Substitutions in an antibody Fv against a MarR-type helix-turn-helix protein

The starting design is an antibody Fv that sits across a helical face of its target, an HTH MarR-type domain-containing protein, and reaches onto the neighbouring loops and strands. All structures and effects on binding described here are computer predictions, not measurements.

Target: MTIPRFDELIHPSTRLTLVSTLAAVEWAEFAALRDRLEMSDSALSKQLSTLEEAGYVLSERRSNGRRRTVRVRLTDDGRAAFDGHVAALQAILEAARAPISVDD

Starting design: VH: QVQLQQPGAELVKPGTSMKLSCKASGYTFTRFFMHWVKQRPGQGLEWIGMINPNRGSAKYNENFKSKATLTVDKSSSTAYMQFSSLTSEDSAVYYCVRQDLGPDDDELYGYYWGQGTTLTVSS VL: DIVLTQSPASLAVSLGQRATISCRASESLDLFDINKLHWYQQKPGQPPKLLIFRASNLASGIPVRFSGSGSRTDFTLTINPVEADDVATYYCHQTFEQPRTFGSGTKLEIK

Computed backbone of the complex, before any changes:
């Protein structure tokens, strides 16, 4: 059972979308992420750098590629943080759908 | 105003355990990672590790895994570093350092250092 | 672990002249065109103070006479012109990978 844990780093929509995308695969290429997220190289680089500094993302250089073939993945800590954040969002939605209790 | 309050000095005997504190104020404690850095007298700087105050998860320099445990107390906005069995080699200044994770635009902003605790381990 | 080799270990520079400090990394610090190399200034009895982040970006409140350059493995901190207040030890620091590491320092003096 994932403990709900709202994560301020993952919550902004761009970073949430990026982390969600990474959660769906084992590895993702930089160019594929950039194109899917419709981001500039600079914007994506900043987002990935922030996540890497947090220990949520790991990057790996491809040794044969000269065209900046770098792939990225969520770390175990990043995946746990994402799952906790999703659980926190789900808990918020469940609480909002609960009937307001009216006692007699 | 951001503040990281550390005790100025601690004097302890070898073989004891102790916990250094870093009390944060002026910001949302759980939003920013906390790092710890060791500096021996007249020497350079060593990164000990970092802790995510929101999750309590920590990452360590391998050299410090058996020596230090990083924790936080969210209710008091305080980060701690606990030493196992102190030796004279642990005598140093210890800094807590707030790392700004930034919001959406991700500028590194506000690398903020505490004033440091001078730990002396002497019999 | 990434080793950061600073040179020189000490440097004496006349007021008004240029000081140049080098930092060489044992591995490239480039992550997606962001170089994860930072420069700190430390005066006796004080914590380090951030000067330059990500190789070339001037930190808030730092005078423009400080500048950083370089990429991948070779980085330079430049102080021009040097002032009396710049007497300190300077460290490079990498956040490319854990463990995060520091250079051994460069002590700047006025001659």
């Amino acid at each position: 059972m994932t403990i709900p844990r709202f994560d301020e780093l993952i919550h902004p929509s761009t970073r949430l979308t990026l982390v969600s995308t990474l959660a769906a695969v084992e590895w993702a290429e930089f160019a594929a992420l950039r194109d899917r997220l419709e981001m500039s190289d600079s914007a994506l680089s900043k987002q990935l750098s922030t996540l890497e500094e947090a220990g949520y993302v790991l990057s790996e250089r491809r040794s044969n590629g000269r065209r900046r073939t770098v792939r990225v993945r969520l770390t175990d800590d990043g995946r746990a943080a994402f799952d906790g954040h999703v659980a926190a969002l789900q808990a918020i939605l469940e609480a909002a759908r609960a009937p307001i209790s009216v006692d007699d | 105003q951001v503040q990281l309050q550390q005790p100025g000095a601690e004097l302890v005997k070898p073989g004891t355990s102790m916990k250094l504190s870093c009390k944060a104020s002026g910001y949302t404690f759980t939003r920013f990672f906390m790092h710890w850095v060791k500096q021996r007298p007249g020497q350079g700087l060593e990164w000990i590790g970092m802790i995510n105050p929101n999750r309590g998860s920590a990452k360590y320099n391998e050299n410090f895994k058996s020596k230090a445990t990083l924790t936080v107390d969210k209710s008091s906005s305080t980060a701690y570093m606990q030493f196992s069995s102190l030796t004279s080699e642990d005598s140093a200044v210890y800094y807590c350092v707030r790392q700004d994770l930034g919001p959406d635009d991700d500028e590194l902003y506000g690398y903020y250092w505490g004033q440091g605790t001078t730990l002396t381990v002497s019999s | 672990d990434i080793v950061l080799t600073q040179s020189p270990a000490s440097l004496a520079v006349s007021l008004g002249q240029r000081a140049t400090i080098s930092c060489r990394a044992s591995e490239s610090l480039d992550l997606f065109d962001i170089n994860k190399l930072h420069w700190y200034q430390q005066k006796p009895g004080q914590p380090p103070k951030l000067l330059i982040f990500r190789a070339s970006n001037l930190a808030s409140g730092i005078p423009v006479r400080f500048s950083g350059s370089g990429s991948r493995t070779d980085f330079t901190l430049t102080i021009n012109p040097v002032e009396a207040d710049d007497v300190a030890t300077y460290y490079c620091h990498q956040t490319f990978e854990q463990p995060r590491t520091f250079g051994s320092g460069t002590k700047l003096e006025i001659k």

Numbering is sequential along each chain, not an antibody scheme. Binder residues carry VH or VL, and all others belong to the target. VH CDR-H1 and CDR-H2 cover target Ala54, Tyr56, Asp77 and the N-terminal loop, while CDR-H3 offers acidic side chains to Arg15 and Lys46. VL CDR-L1 lies along the helix running through Ser45 to Glu53, where VL Lys36 pairs with Glu52 and Glu53. Each trial is compared with the working design, the best so far.

The first trial, VH p.Ala58Thr, gives a prediction of poorer binding. This CDR-H2 alanine has no lasting contact with the target, yet the threonine variant cannot be placed with confidence. The contacts offer no explanation, and the alanine stays.

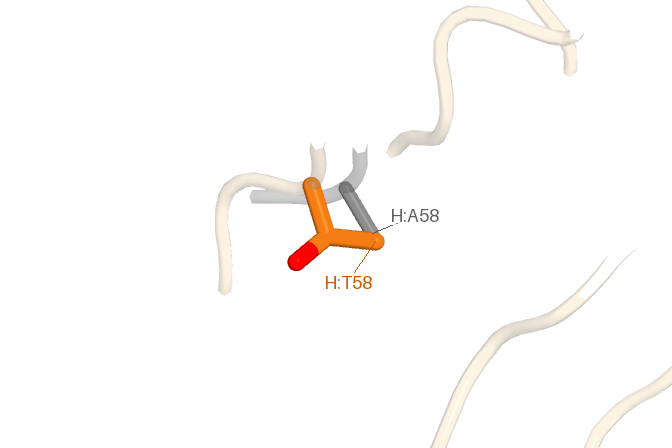
VH p.Ala58Thr has no target residue near enough to draw; close-ups show old side chains in gray, new ones in orange and target residues in blue. In every panel, a dashed line is a polar contact in that particular model; a bond that most other predictions lack is treated as absent in the text.

With VH p.Asp104Pro + VL p.Phe32Tyr, the binder is predicted to grip the target far worse. VH Asp104 only grazes Gln47, but VL Phe32 nestles among Phe30, Ser45, Leu48, Val70 and Val72. A hydroxyl may be unwelcome in that largely nonpolar pocket, or proline may distort CDR-H3. No reliable pose emerges, and the effects cannot be separated.

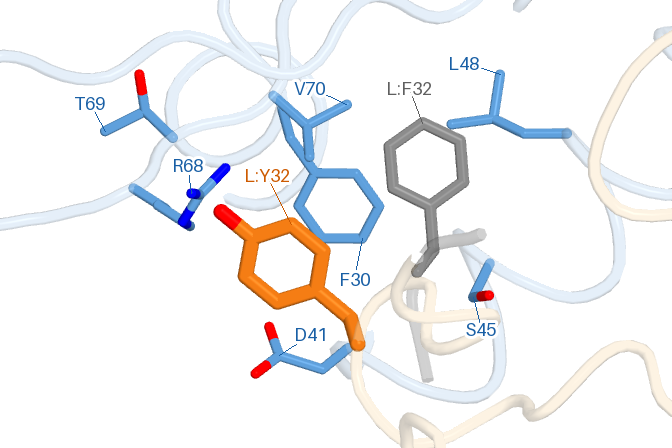
VL p.Phe32Tyr is shown with target Phe30, Ser45, Leu48 and Val70.

VH p.Arg55Val + VL p.Leu31His, placed in the working design, shifts predicted binding very unfavorably. VH Arg55 forms a salt bridge with Asp77 and lies against Ala80 and Ala81, and valine has neither its charge nor its reach. VL Leu31 rests on Glu52. The variant's placement is uncertain, and either change could be responsible.

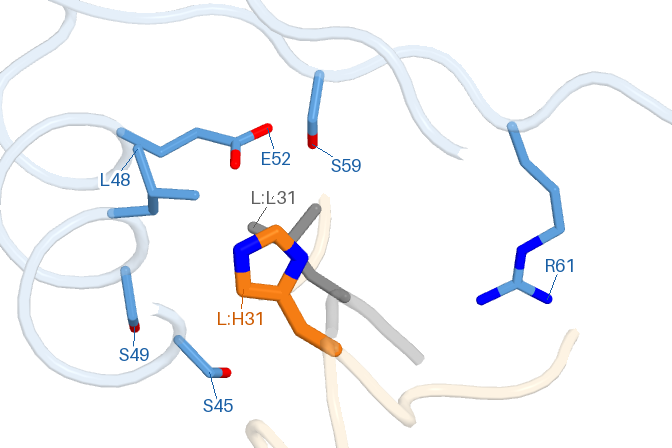
VL p.Leu31His is shown with target Glu52, Ser59 and Arg61.

Predicted binding with VH p.Gln99Tyr worsens sharply. The glutamine, at the base of CDR-H3, hydrogen-bonds to Glu53. Tyrosine can also donate a hydrogen bond, but its rigid ring may not fit the same space. With no dependable pose, that remains an inference.

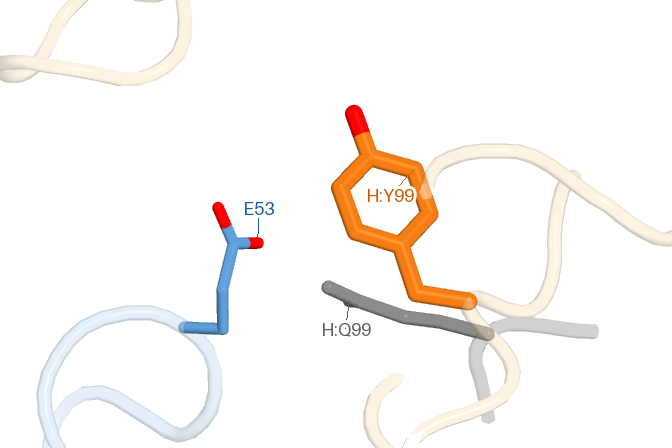
VH p.Gln99Tyr is shown with target Glu53.

Scoring VH p.Ser57Gly + p.Lys59Tyr suggests much poorer binding. Both CDR-H2 residues face Asp77, the serine through a hydrogen bond and the lysine at the edge of contact. The pair strips a hydroxyl and a positive charge from beside this carboxylate, which plausibly explains why the variant finds no clear placement.

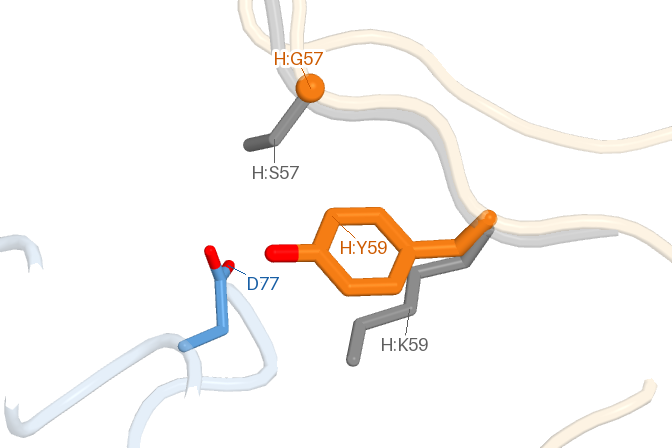
VH p.Ser57Gly + p.Lys59Tyr is shown with target Asp77, the variant overlaid on the earlier pose.

With VL p.Ser28Leu, the binder is expected to grip the target worse. This CDR-L1 serine just brushes Arg61 on a target strand. A small polar side chain may suit a guanidinium neighbour better than a hydrocarbon does, though the variant's pose is too uncertain to show it.

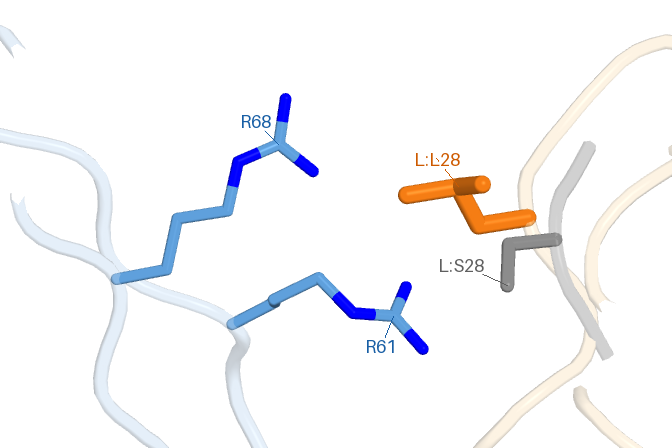
VL p.Ser28Leu is shown with target Arg61 and Arg68.

VL p.Ile34Thr, introduced into the working design, moves predicted binding strongly in the unfavorable direction. The isoleucine lies against Ser45 and Lys46 on the helix. Threonine keeps the branched shape but is smaller and more polar, and the complex no longer models convincingly. Nonpolar bulk seems useful here, even against polar residues.

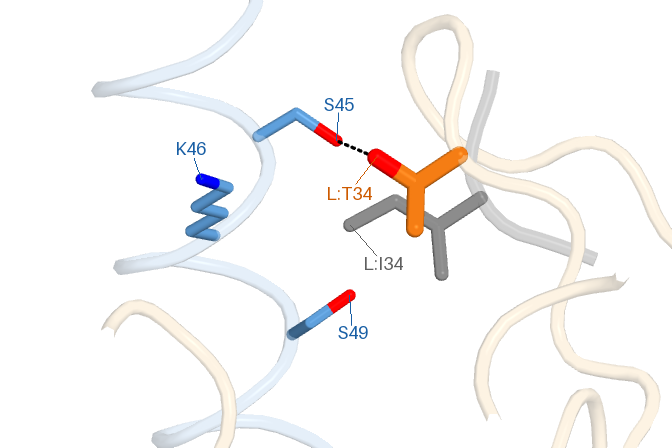
VL p.Ile34Thr is shown with target Ser45, Lys46 and Ser49.

Computed binding with VH p.Met50Arg + p.Asp106Thr worsens greatly. VH Met50 covers Ala54, while VH Asp106 forms a salt bridge with Arg15 and a hydrogen bond with Gln47. The pair puts a charge beside a methyl group and removes one from an ion pair. Either could explain the lack of a trustworthy pose.

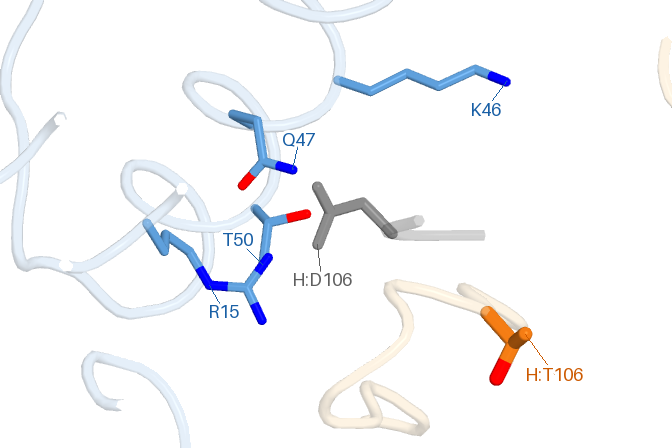
VH p.Asp106Thr is shown with target Arg15, Lys46, Gln47 and Thr50, the variant overlaid on the earlier pose.

Scoring VH p.Arg31Lys + p.Phe33Tyr suggests far poorer binding. In CDR-H1, the arginine leans on Glu8 and the phenylalanine on Ala54 and Tyr56. Both substitutions are conservative, yet the variant has no settled placement. The fit may depend on exact shape, though neither change is tested alone.

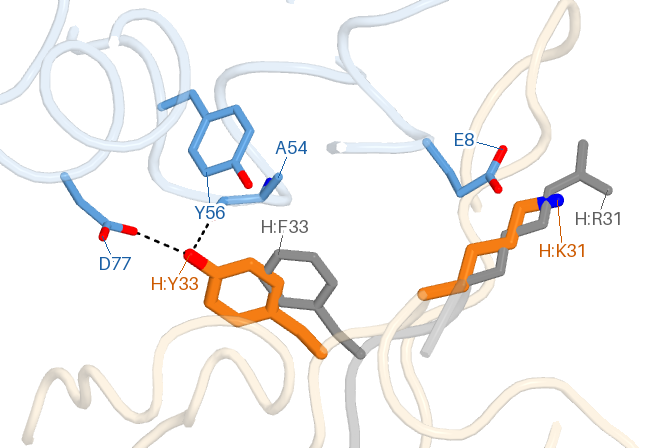
VH p.Arg31Lys + p.Phe33Tyr is shown with target Glu8, Ala54, Tyr56 and Asp77.

With VH p.Gly102Tyr, the binder is predicted to grip the target better. Neither the glycine nor the tyrosine holds a contact with the target, but nearby VH Asp106 gains a salt bridge with Lys46. The effect therefore looks indirect: replacing a flexible glycine may settle CDR-H3 into a more useful shape. This variant becomes the working design.

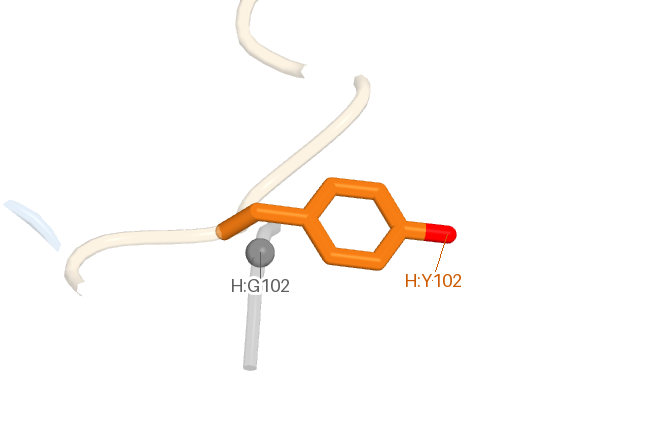
VH p.Gly102Tyr is shown, with no target residue near enough to draw.

VH p.Pro103Gly, placed in the new working design, shifts predicted binding very unfavorably. The proline sits against Arg15 and Thr50, and its ring restrains the CDR-H3 backbone. Glycine gives up both the contact surface and the restraint, which may be why no firm pose is found.

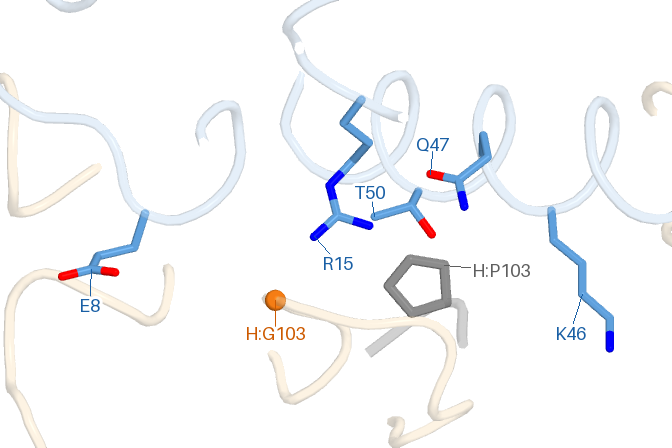
VH p.Pro103Gly is shown with target Arg15, Lys46, Gln47 and Thr50, the variant overlaid on the earlier pose.

Modelled binding with VH p.Phe33Leu worsens. Leucine still touches Ala54 but loses the phenylalanine's contact with Tyr56. Together with the earlier pair containing tyrosine, this suggests that the site favors an unsubstituted aromatic ring, long enough to span both residues.

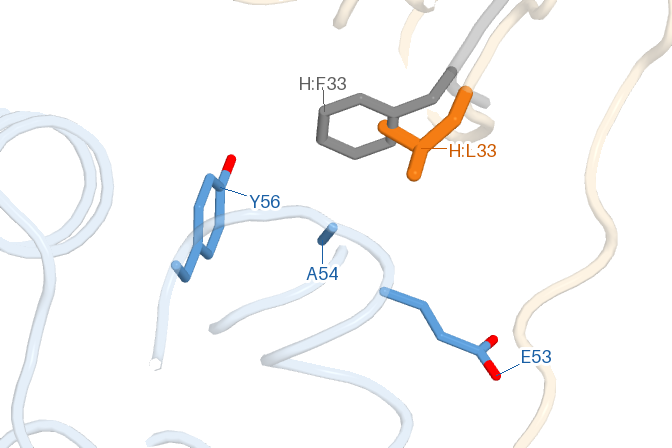
VH p.Phe33Leu is shown with target Glu53, Ala54 and Tyr56.

Scoring VH p.Asp106Pro suggests poorer binding. The aspartate's salt bridge with Lys46 disappears, and proline makes no lasting contact in its place. Elsewhere VL Thr95 gains a hydrogen bond to Glu53, while VL Lys36 loses its salt bridge to that residue. As with the earlier threonine, removing the acid from this basic patch is a likely cost.

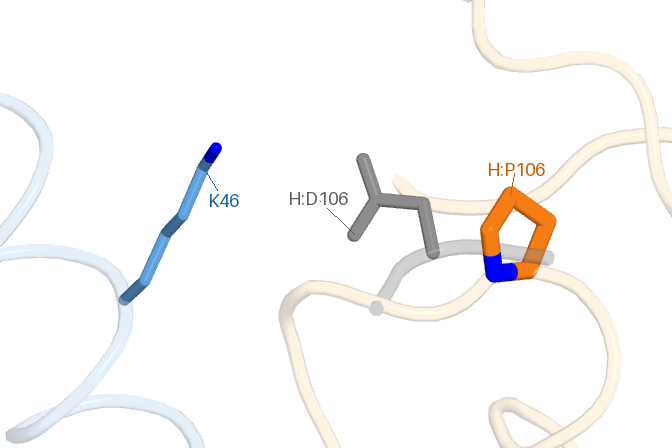
VH p.Asp106Pro is shown with target Lys46.

With VH p.Pro103Leu + VL p.Arg100Lys, the binder is expected to grip the target worse. Leucine keeps neither of the proline's contacts with Arg15 and Thr50. In CDR-L3, the arginine's hydrogen bond to the Glu53 backbone dwindles to a faint touch from lysine. VL Thr95 again picks up a hydrogen bond to Glu53, apparently too little to offset the combined losses.

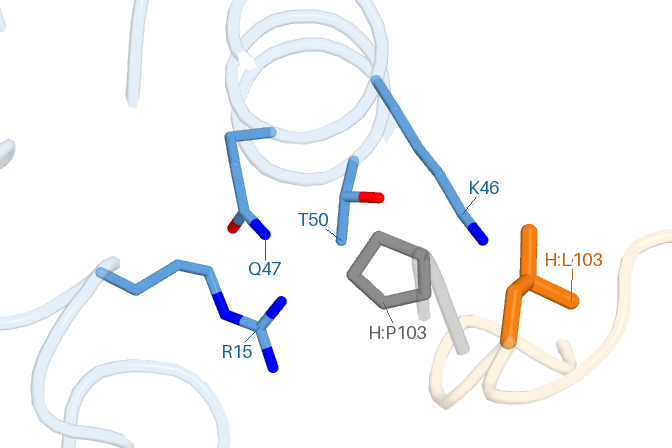
VH p.Pro103Leu is shown with target Arg15, Lys46, Gln47 and Thr50.

VL p.Leu31His + p.Phe32Leu, added to the working design, shifts predicted binding unfavorably. Histidine lies against Glu52 and hydrogen-bonds to it, where VL Leu31 by now only skims the surface. The new leucine at VL position 32 keeps most of the pocket contacts but no longer reaches Val72, and VH Asp106 loses its salt bridge with Lys46. An underfilled pocket may outweigh the new hydrogen bond, though neither substitution is isolated.

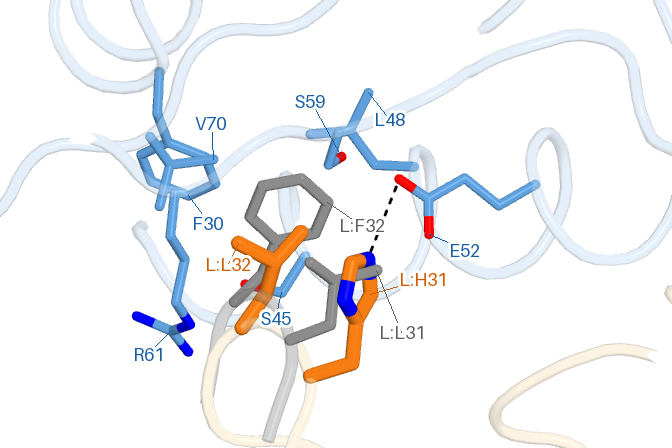
VL p.Leu31His + p.Phe32Leu is shown with target Phe30, Ser45, Leu48, Glu52 and Val70.

Predicted binding with VH p.Asn52Leu + VL p.Asp30Gln worsens sharply. VH Asn52 hydrogen-bonds to Tyr56, which a leucine side chain cannot do. VL Asp30 bonds to Arg61 through its backbone, which glutamine could in principle still do. That makes the asparagine the likelier loss, but no reliable pose is available to check.

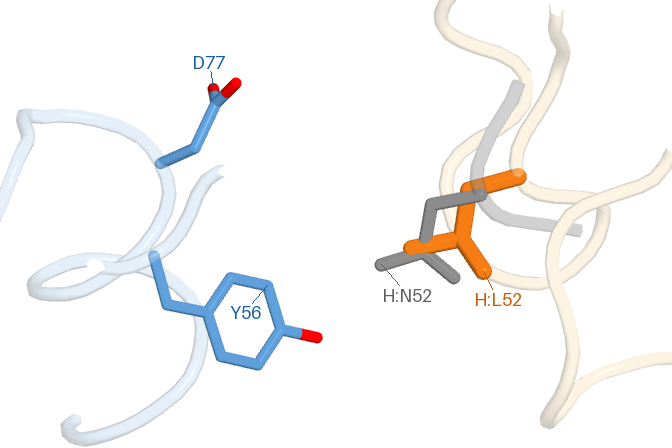
VH p.Asn52Leu is shown with target Tyr56 and Asp77.

Scoring VL p.Asp30Leu + p.Gln98Phe suggests better binding. Leucine gives up the backbone hydrogen bond and only grazes Arg61. In CDR-L3, phenylalanine settles on Gly55, where glutamine had no stable contact, and glycine's lack of a side chain leaves room for a flat ring. VL Asp33 gains a hydrogen bond to Ser45 as VL Phe32 loses its backbone bond there, and VL Arg100 trades its bond to the Glu53 backbone for a salt bridge with Glu52. The credit belongs to the pair, and both substitutions enter the working design.

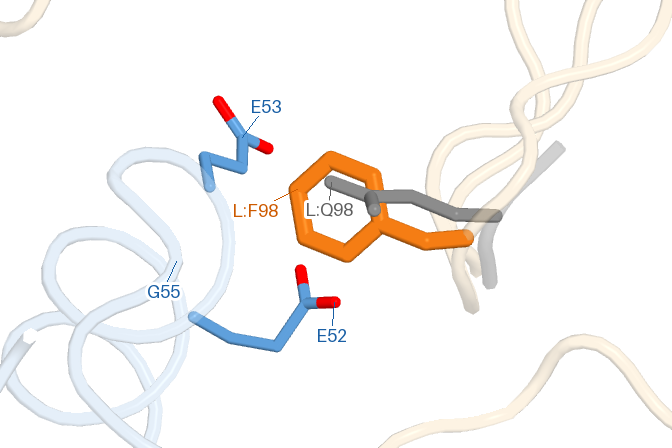
VL p.Gln98Phe is shown with target Glu52, Glu53 and Gly55.

The best design overall thus carries VH p.Gly102Tyr + VL p.Asp30Leu + VL p.Gln98Phe. It is predicted to bind far better than the start, with moderate confidence in the modelled interface.

Final design: VH: QVQLQQPGAELVKPGTSMKLSCKASGYTFTRFFMHWVKQRPGQGLEWIGMINPNRGSAKYNENFKSKATLTVDKSSSTAYMQFSSLTSEDSAVYYCVRQDLYPDDDELYGYYWGQGTTLTVSS VL: DIVLTQSPASLAVSLGQRATISCRASESLLLFDINKLHWYQQKPGQPPKLLIFRASNLASGIPVRFSGSGSRTDFTLTINPVEADDVATYYCHQTFEFPRTFGSGTKLEIK

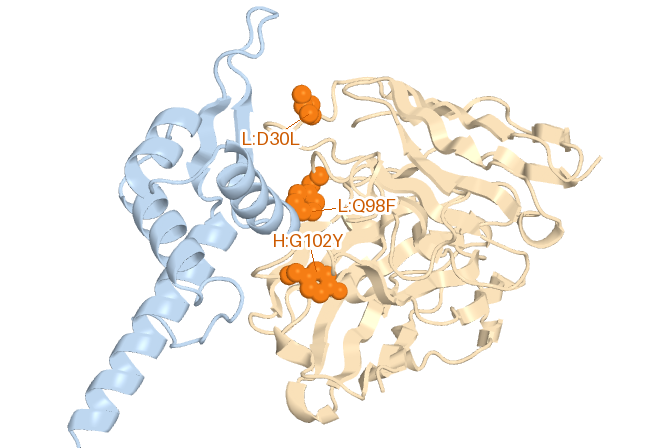
The final complex is shown with the target in pale blue, the binder in pale orange and side chains that differ from the start as orange spheres.

For this target, the predictions favor well-fitted nonpolar contacts bordered by matched polar ones. Phenylalanine suits VL 32 in the pocket of Phe30, Leu48, Val70 and Val72, and VH 33 over Ala54 and Tyr56. Isoleucine suits VL 34 against Ser45 and Lys46. Phenylalanine at VL 98 covers Gly55, though its benefit is seen only alongside leucine at VL 30.

Around these, the favored design meets Glu52 and Glu53 with basic residues at VL 36 and VL 100, Lys46 with an acid at VH 106, and Asp77 with arginine at VH 55 and serine at VH 57. Asparagine at VH 52 serves Tyr56, and serine at VL 28 serves Arg61. CDR-H3 does best with tyrosine at VH 102 and proline at VH 103, perhaps because they hold its shape. The predictions discourage shrinking the nonpolar anchors or making them more polar, removing partners of the target's charges, loosening CDR-H3, and adding bulk at VH 58 or VH 99.